# Tuning a helical minibinder against an actinomycete carrier domain

A methionine sits in the middle of this site on the carrier domain-containing protein from Actinomycetes, where both helices of a 73-residue minibinder lay across it. All structures here were computed rather than measured, so every effect on binding is a prediction.

Target sequence: MTDTPSERPGADQIAAGVTAFLHERVKVTPDPEQDLFAAGLVSSMFAMELVVHLEREHDIVIAGPDLVLDNFRSVRRMTDLVLRLREEPVASGA

Starting binder: SEELERIKEQFVKDLIEAVQPIADEIGAELMKKASEKLGPEETEQVRESHQEAVFAYIAKKINEMREELKKLQ

Computed backbone of the complex, before any changes:
Amino acid sequence: MTDTPSERPGADQIAAGVTAFLHERVKVTPDPEQDLFAAGLVSSMFAMELVVHLEREHDIVIAGPDLVLDNFRSVRRMTDLVLRLREEPVASGA
Amino acid sequence: SEELERIKEQFVKDLIEAVQPIADEIGAELMKKASEKLGPEETEQVRESHQEAVFAYIAKKINEMREELKKLQ
Repeated sequence: MTDTPSERPGADQIAAGVTAFLHERVKVTPDPEQDLFAAGLVSSMFAMELVVHLEREHDIVIAGPDLVLDNFRSVRRMTDLVLRLREEPVASGA
Repeated sequence: SEELERIKEQFVKDLIEAVQPIADEIGAELMKKASEKLGPEETEQVRESHQEAVFAYIAKKINEMREELKKLQ
């Protein structure tokens, strides 16, 4: 259920978009908590394509300490990352 | 600006395209040697270490590019 205007997707919509991207590109449909890099389900090189996708889709910047493999280990982690960075769009902080 | 955002996206895309074939080739050779000489757990560790190293290298270059572009803005 989303009461948010159409330009601000909720957690479920973000997760669905990430899952669709994974399905389209690498033919996996993981559970939101599933570790994508365990046993080589998804490569970390492909994780960089996820970075580009998320930045473009959600108009965010993933840089500095946020640009670490662990943030892309699951659909849920990527969703949490997007939600956090979307609320801090112009952070030029530490 | 729209042009600057396109340059940033193109840099990342070009970097991935340049690194990906080399990382894939090295990864394939590492996995072949590991699977021939090591057990399954050690082979998986080699895979994860390689993936982490490749990601870290690219992340470093992206962070450096973004810092340089901030100086120009």

That methionine is target Met48. Target Ser44 and Met45 lie to one side of it, and the charged Glu55 and Arg56 to the other. Each candidate was built on the best design so far, and its substitutions, always in the binder, were carried forward only if the prediction improved.

## Along the second helix

With Asn63Phe, predicted affinity stayed about the same. The asparagine, on the binder's second helix, had only grazed target Gly64 and Leu67, and the phenylalanine found no lasting partner, so its extra hydrophobic surface apparently went unused.

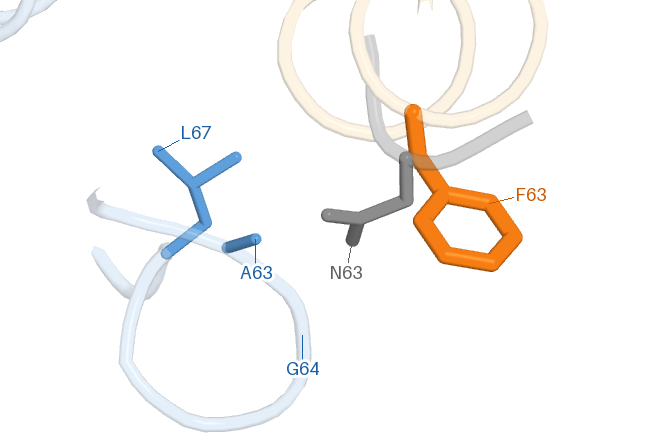
Asn63Phe beside target Ala63, Gly64 and Leu67, with the old side chain in gray, the new one in orange and target residues in blue. Each close-up shows one of several predicted models, with close polar atoms joined by dashes; the discussion ignores those that don't recur across predictions.

Gln51Glu increased predicted affinity and was kept. Like the glutamine, the glutamate hydrogen bonded with the side chain and backbone of target Ser44, while its packing shifted from that serine to target Ser43. A carboxylate is a strong acceptor for hydroxyl and backbone NH groups, which may explain why similar bonds served better.

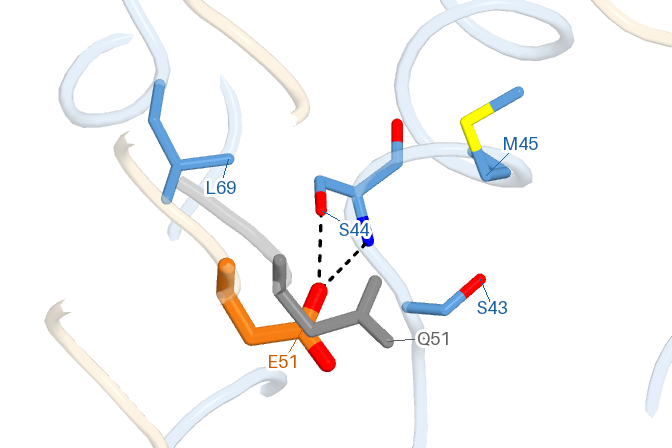
Gln51Glu with target Ser43, Ser44, Met45 and Leu69.

The candidate combining Glu44Met and Phe55Val was expected to be a far weaker binder, and it could not be placed reliably on the target. Binder Glu44 had made no steady contact, whereas Phe55 had nestled among target Ser44, Ala47, Met48, Leu67, Val68, Leu69 and Phe72. Valine is probably too small for that pocket, although the two substitutions were not separated.

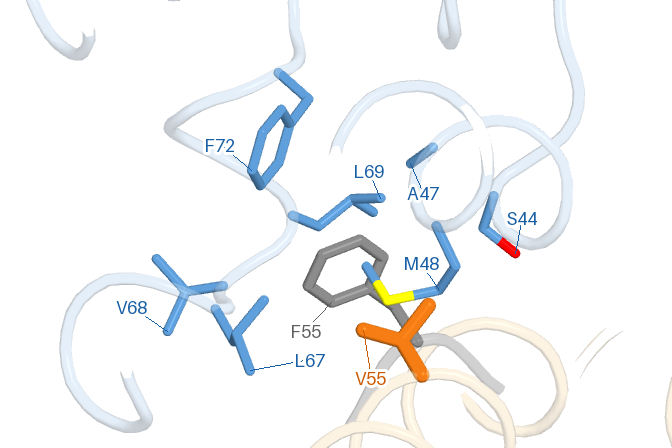
Phe55Val among target Ser44, Ala47, Met48, Leu67, Val68, Leu69 and Phe72.

## Around target Ser44 and the methionines

Gln20Phe, on the first helix, left the modelled interface about as good as before. The glutamine had rested on target Met45, and the ring also reached target Ser44 and Met48. However, binder Val19 and Val54 lost touch with target Met45, and binder Val12 with target Val52, so gains and losses may have cancelled.

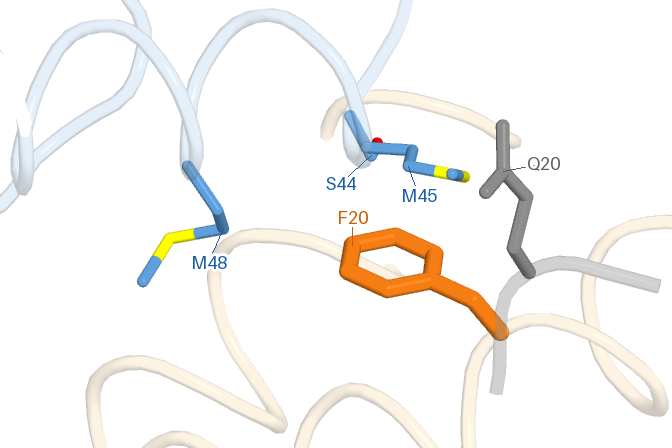
Gln20Phe with target Ser44, Met45 and Met48.

Ile58Val improved the modelled interface and joined the best design so far. Both residues packed from the second helix against target Met45 and Met48. Valine is one carbon smaller, but the unchanged contacts do not explain the gain.

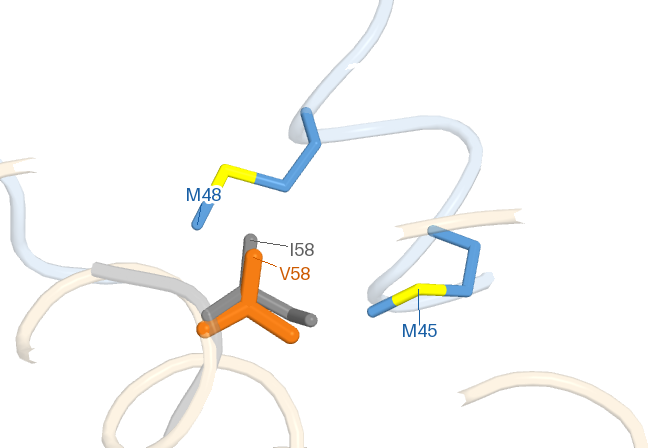
Ile58Val beside target Met45 and Met48.

When Glu51Phe and Arg66Gly came together, predicted affinity decreased. The phenylalanine lay against target Phe37, Ser43, Ser44 and Leu69 but gave up the hydrogen bonds to Ser44. Further along the second helix, glycine lost the arginine's salt bridge to target Glu55, its bond to the backbone of target Ile62 and its contact with target Ala63, though binder Lys8 picked up the salt bridge. Either substitution could be responsible, and glycine also tends to destabilize helices.

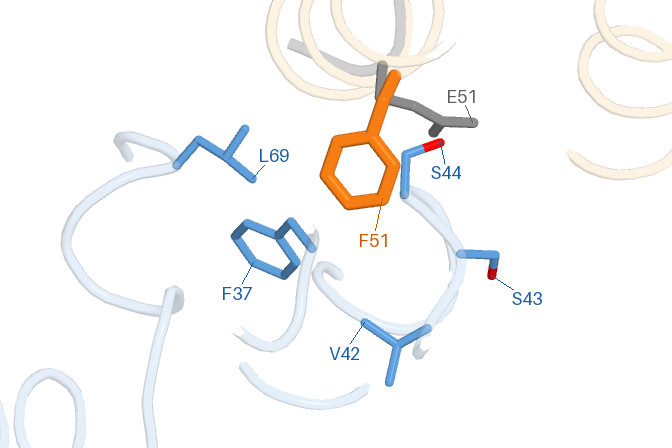
Glu51Phe with target Phe37, Val42, Ser43, Ser44 and Leu69.

Ile16Phe made the modelled interface deteriorate sharply. The isoleucine, on the first helix, had touched both target Met45 and Met48, while the phenylalanine reached only Met45. Binder Val58 also came away from target Met45, and binder Arg66 from target Ala63, suggesting that the rigid ring disturbed how both helices sat.

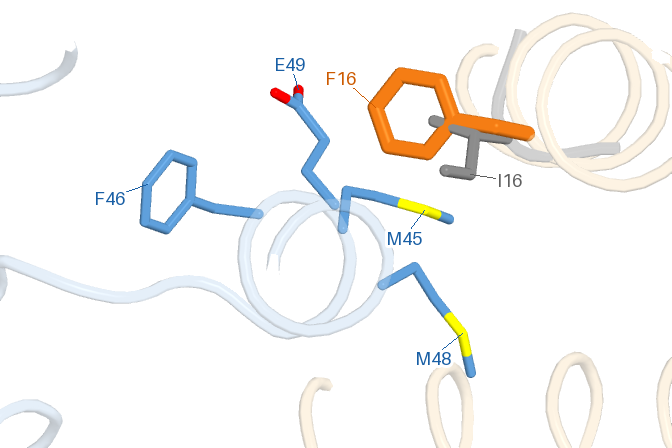
Ile16Phe near target Met45, Phe46, Met48 and Glu49.

## The charged edge and the hydrophobic centre

Glu5Arg gave a candidate expected to be a stronger binder, and it was carried forward. The glutamate, early in the first helix, had no steady partner. The arginine merely brushed target Arg56, and binder Arg66 lost its bond to the backbone of target Ile62. These contacts do not account for the gain, though a positive charge might suit the nearby target Glu55 and Asp59.

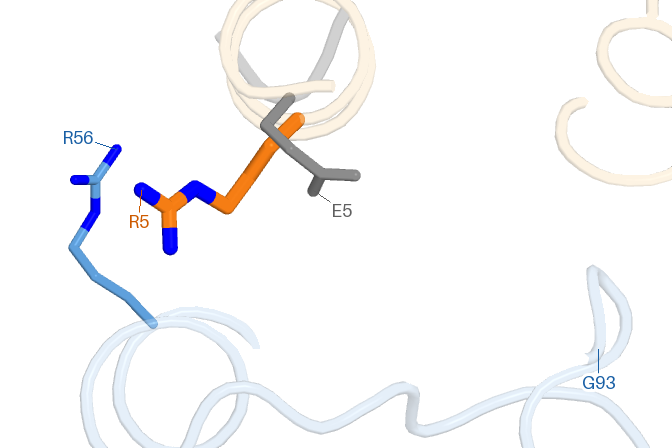
Glu5Arg with target Arg56 and Gly93.

Pairing Val58Leu with Arg66Ile increased predicted affinity, and both were kept. Leucine covered target Met45 and Met48 as valine had, while Ile66 gave up the salt bridge to target Glu55 and only skimmed target Ala63. Meanwhile binder Arg5 settled against target Arg56 and bonded to the backbone of target Ile60, and binder Lys8 met target Glu55. The benefit may have come from leucine's shape or from this closer seating of the first helix, and neither substitution can be credited alone.

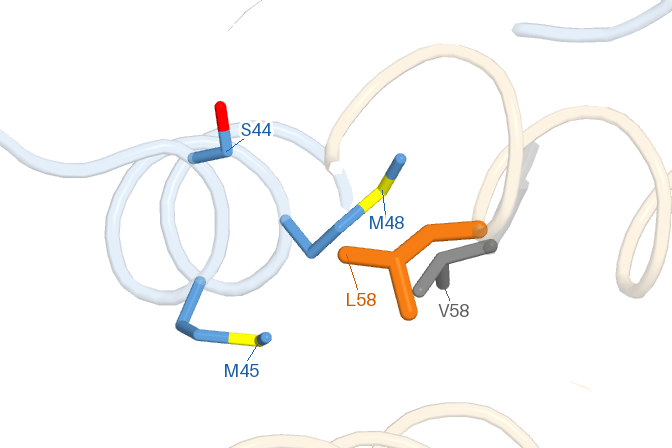
Val58Leu beside target Ser44, Met45 and Met48.

With Phe55Asp, predicted affinity decreased steeply, and no dependable binding arrangement emerged. A short, charged side chain replaced the ring that had filled the pocket around target Met48, Leu67 and Phe72. Burying a carboxylate there is probably costly, and this single substitution supports the idea that losing the ring also hurt the valine candidate.

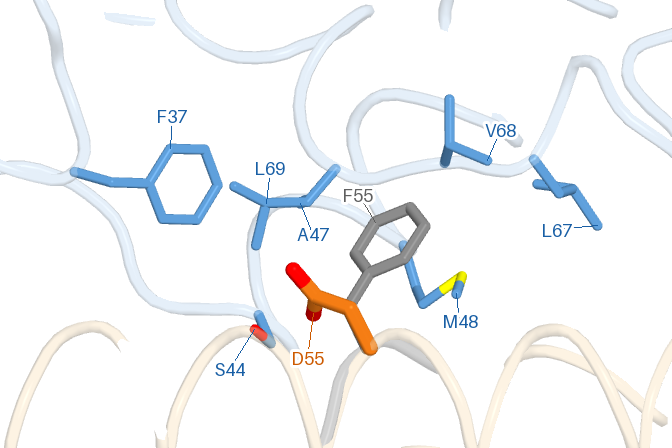
Phe55Asp laid onto the earlier design's pose, with target Phe37, Ser44, Ala47, Met48, Leu67, Val68 and Leu69.

## The flanks of the methionine patch

Glu44Leu made no appreciable difference to predicted affinity. The glutamate had by now come lightly against target Phe37 and Ala38, and the leucine held no steady contact. This second-helix position seems too peripheral to matter much.

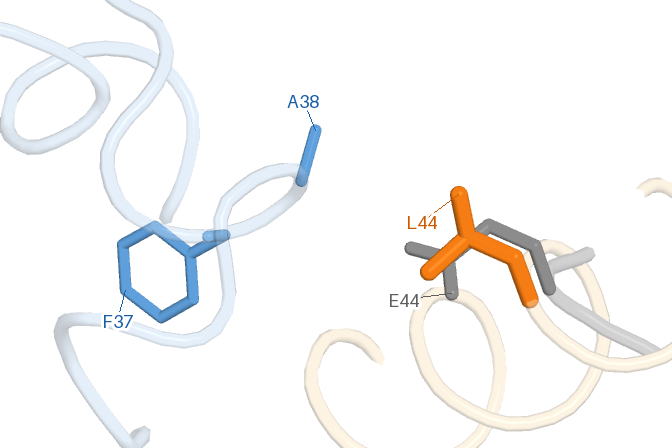
Glu44Leu near target Phe37 and Ala38.

The Ile62Trp candidate was expected to bind about as well as the best design so far. Tryptophan kept the isoleucine's contacts with target Met48 and Leu67, added target Val51, Val52 and Glu55, and hydrogen bonded to the backbone of the target's own Ile62. Yet binder Arg5 lost its bonds to the target backbone, and binder Lys8 left target Glu55. The second helix may have gained ground at the expense of the first.

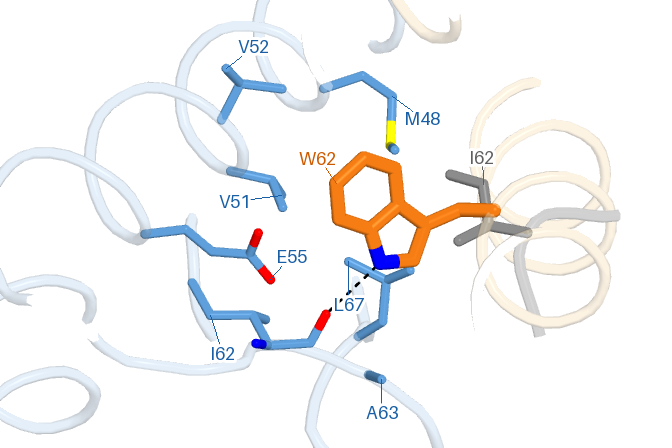
Ile62Trp among target Met48, Val51, Val52, Glu55, Ile62 and Leu67.

After Gln20Ser, predicted affinity was essentially unchanged. Serine still touched target Met45, as glutamine had. Taken with the phenylalanine result, this suggests that size matters little at binder position 20.

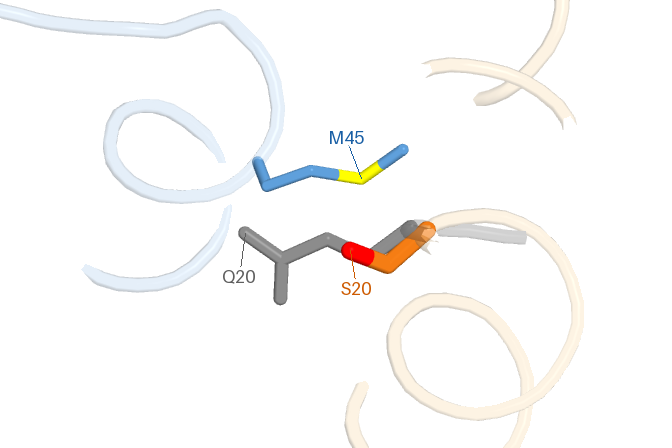
Gln20Ser beside target Met45.

Gln20Glu together with Glu48Leu improved the modelled interface, and both were retained. Binder residue 20 stayed on target Met45, while binder residue 48, on the second helix, moved from target Ala38 to Phe37. Binder Leu58 also gained contact with target Ser44. Leucine against an aromatic ring is a plausible source of the gain, but the new glutamate may have contributed.

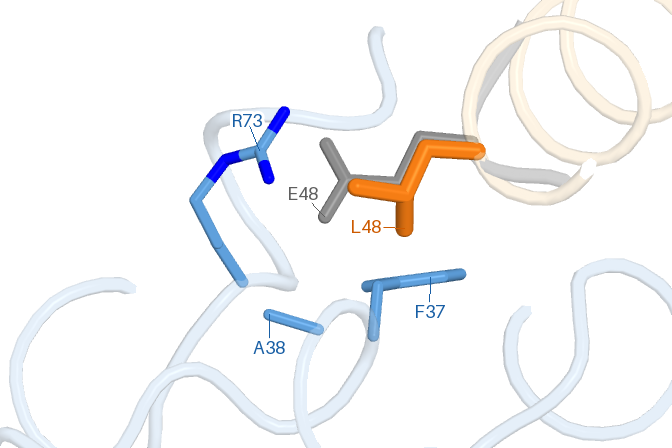
Glu48Leu with target Phe37, Ala38 and Arg73.

A candidate carrying Val12Ser and Val19Phe was expected to be a much weaker binder. On the first helix, Val12 had packed against target Met48 and Val52, whereas serine scarcely reached Val52. Phenylalanine at position 19 simply kept the valine's contact with target Met45. Binder Arg5 also lost its bonds to the target backbone, and binder Lys13 came near the like-charged target Arg56. Lost hydrophobic cover is a likely cause, though crowding by the ring cannot be excluded.

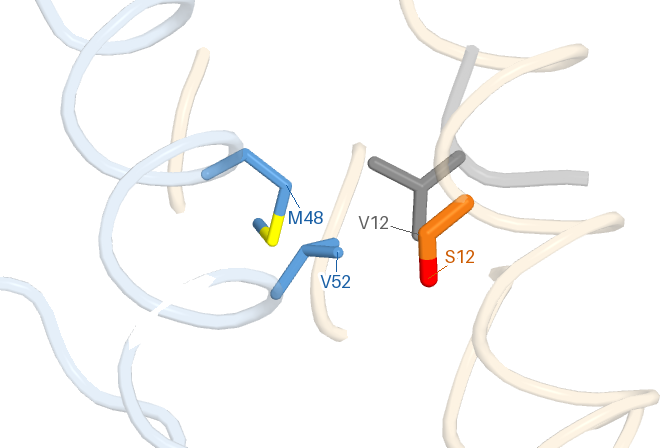
Val12Ser beside target Met48 and Val52.

## The outer rim

With Glu52Arg and Asn63Leu, the modelled interface deteriorated. Binder Glu52 had formed a salt bridge with target Arg73. The arginine stayed on target Leu69 and paired with target Asp70 instead, but put a positive charge next to Arg73. Leucine lost the hydrogen bond that binder Asn63 was by then making to the backbone of target Gly64. Repulsion, the missing bond or both could explain the decline.

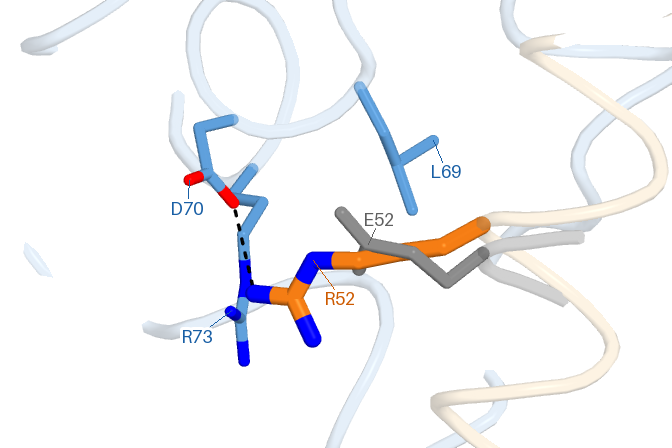
Glu52Arg with target Leu69, Asp70 and Arg73.

Lys70Thr left predicted affinity about where it was. The lysine, near the end of the second helix, had leaned on target Ser92, and threonine made no lasting contact. That touch on the target's tail was probably worth little.

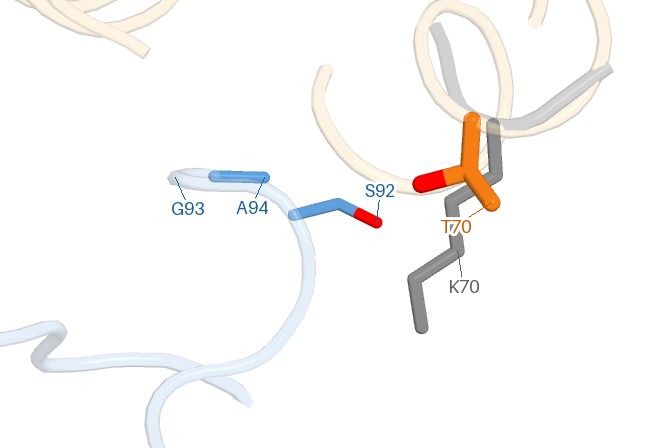
Lys70Thr near target Ser92, Gly93 and Ala94.

## The whole interface

The best design overall carried Glu5Arg, Gln20Glu, Glu48Leu, Gln51Glu, Ile58Leu (by way of valine) and Arg66Ile. It was expected to be a far stronger binder than the start, and its interface was modelled with confidence.

Final binder: SEELRRIKEQFVKDLIEAVEPIADEIGAELMKKASEKLGPEETEQVRLSHEEAVFAYLAKKINEMIEELKKLQ

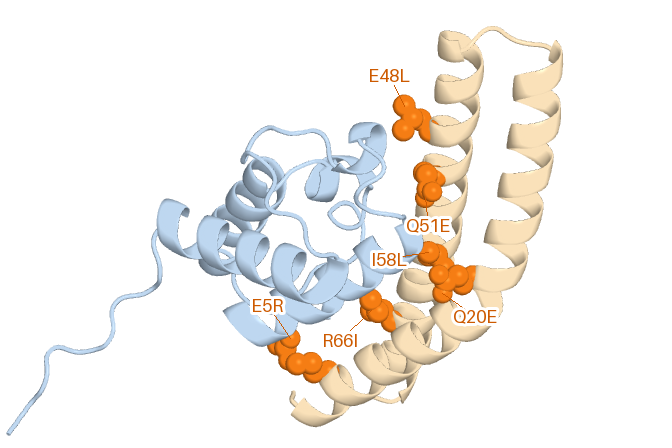
The final complex, with the target in pale blue, the binder in pale orange and side chains that differ from the start as orange spheres.

For this target, the predictions favor a hydrophobic centre, with binder Phe55 in the pocket beside target Met48 and aliphatic side chains at binder positions 12, 16 and 58 covering target Met45, Met48 and Val52. Around it, they favor glutamate at binder position 51 to hydrogen bond with target Ser44, and arginine at position 5 by the charged edge. Paired substitutions lend more tentative support to binder Leu48 against target Phe37 and binder Glu52 opposite target Arg73.

The predictions argue against a small or charged residue at binder position 55 and an aromatic ring at 16, and less certainly against a polar residue at 12 or a positive charge at 52. Larger or more hydrophobic side chains at binder positions 20, 44, 62 and 63 brought no predicted benefit, even where they added contacts.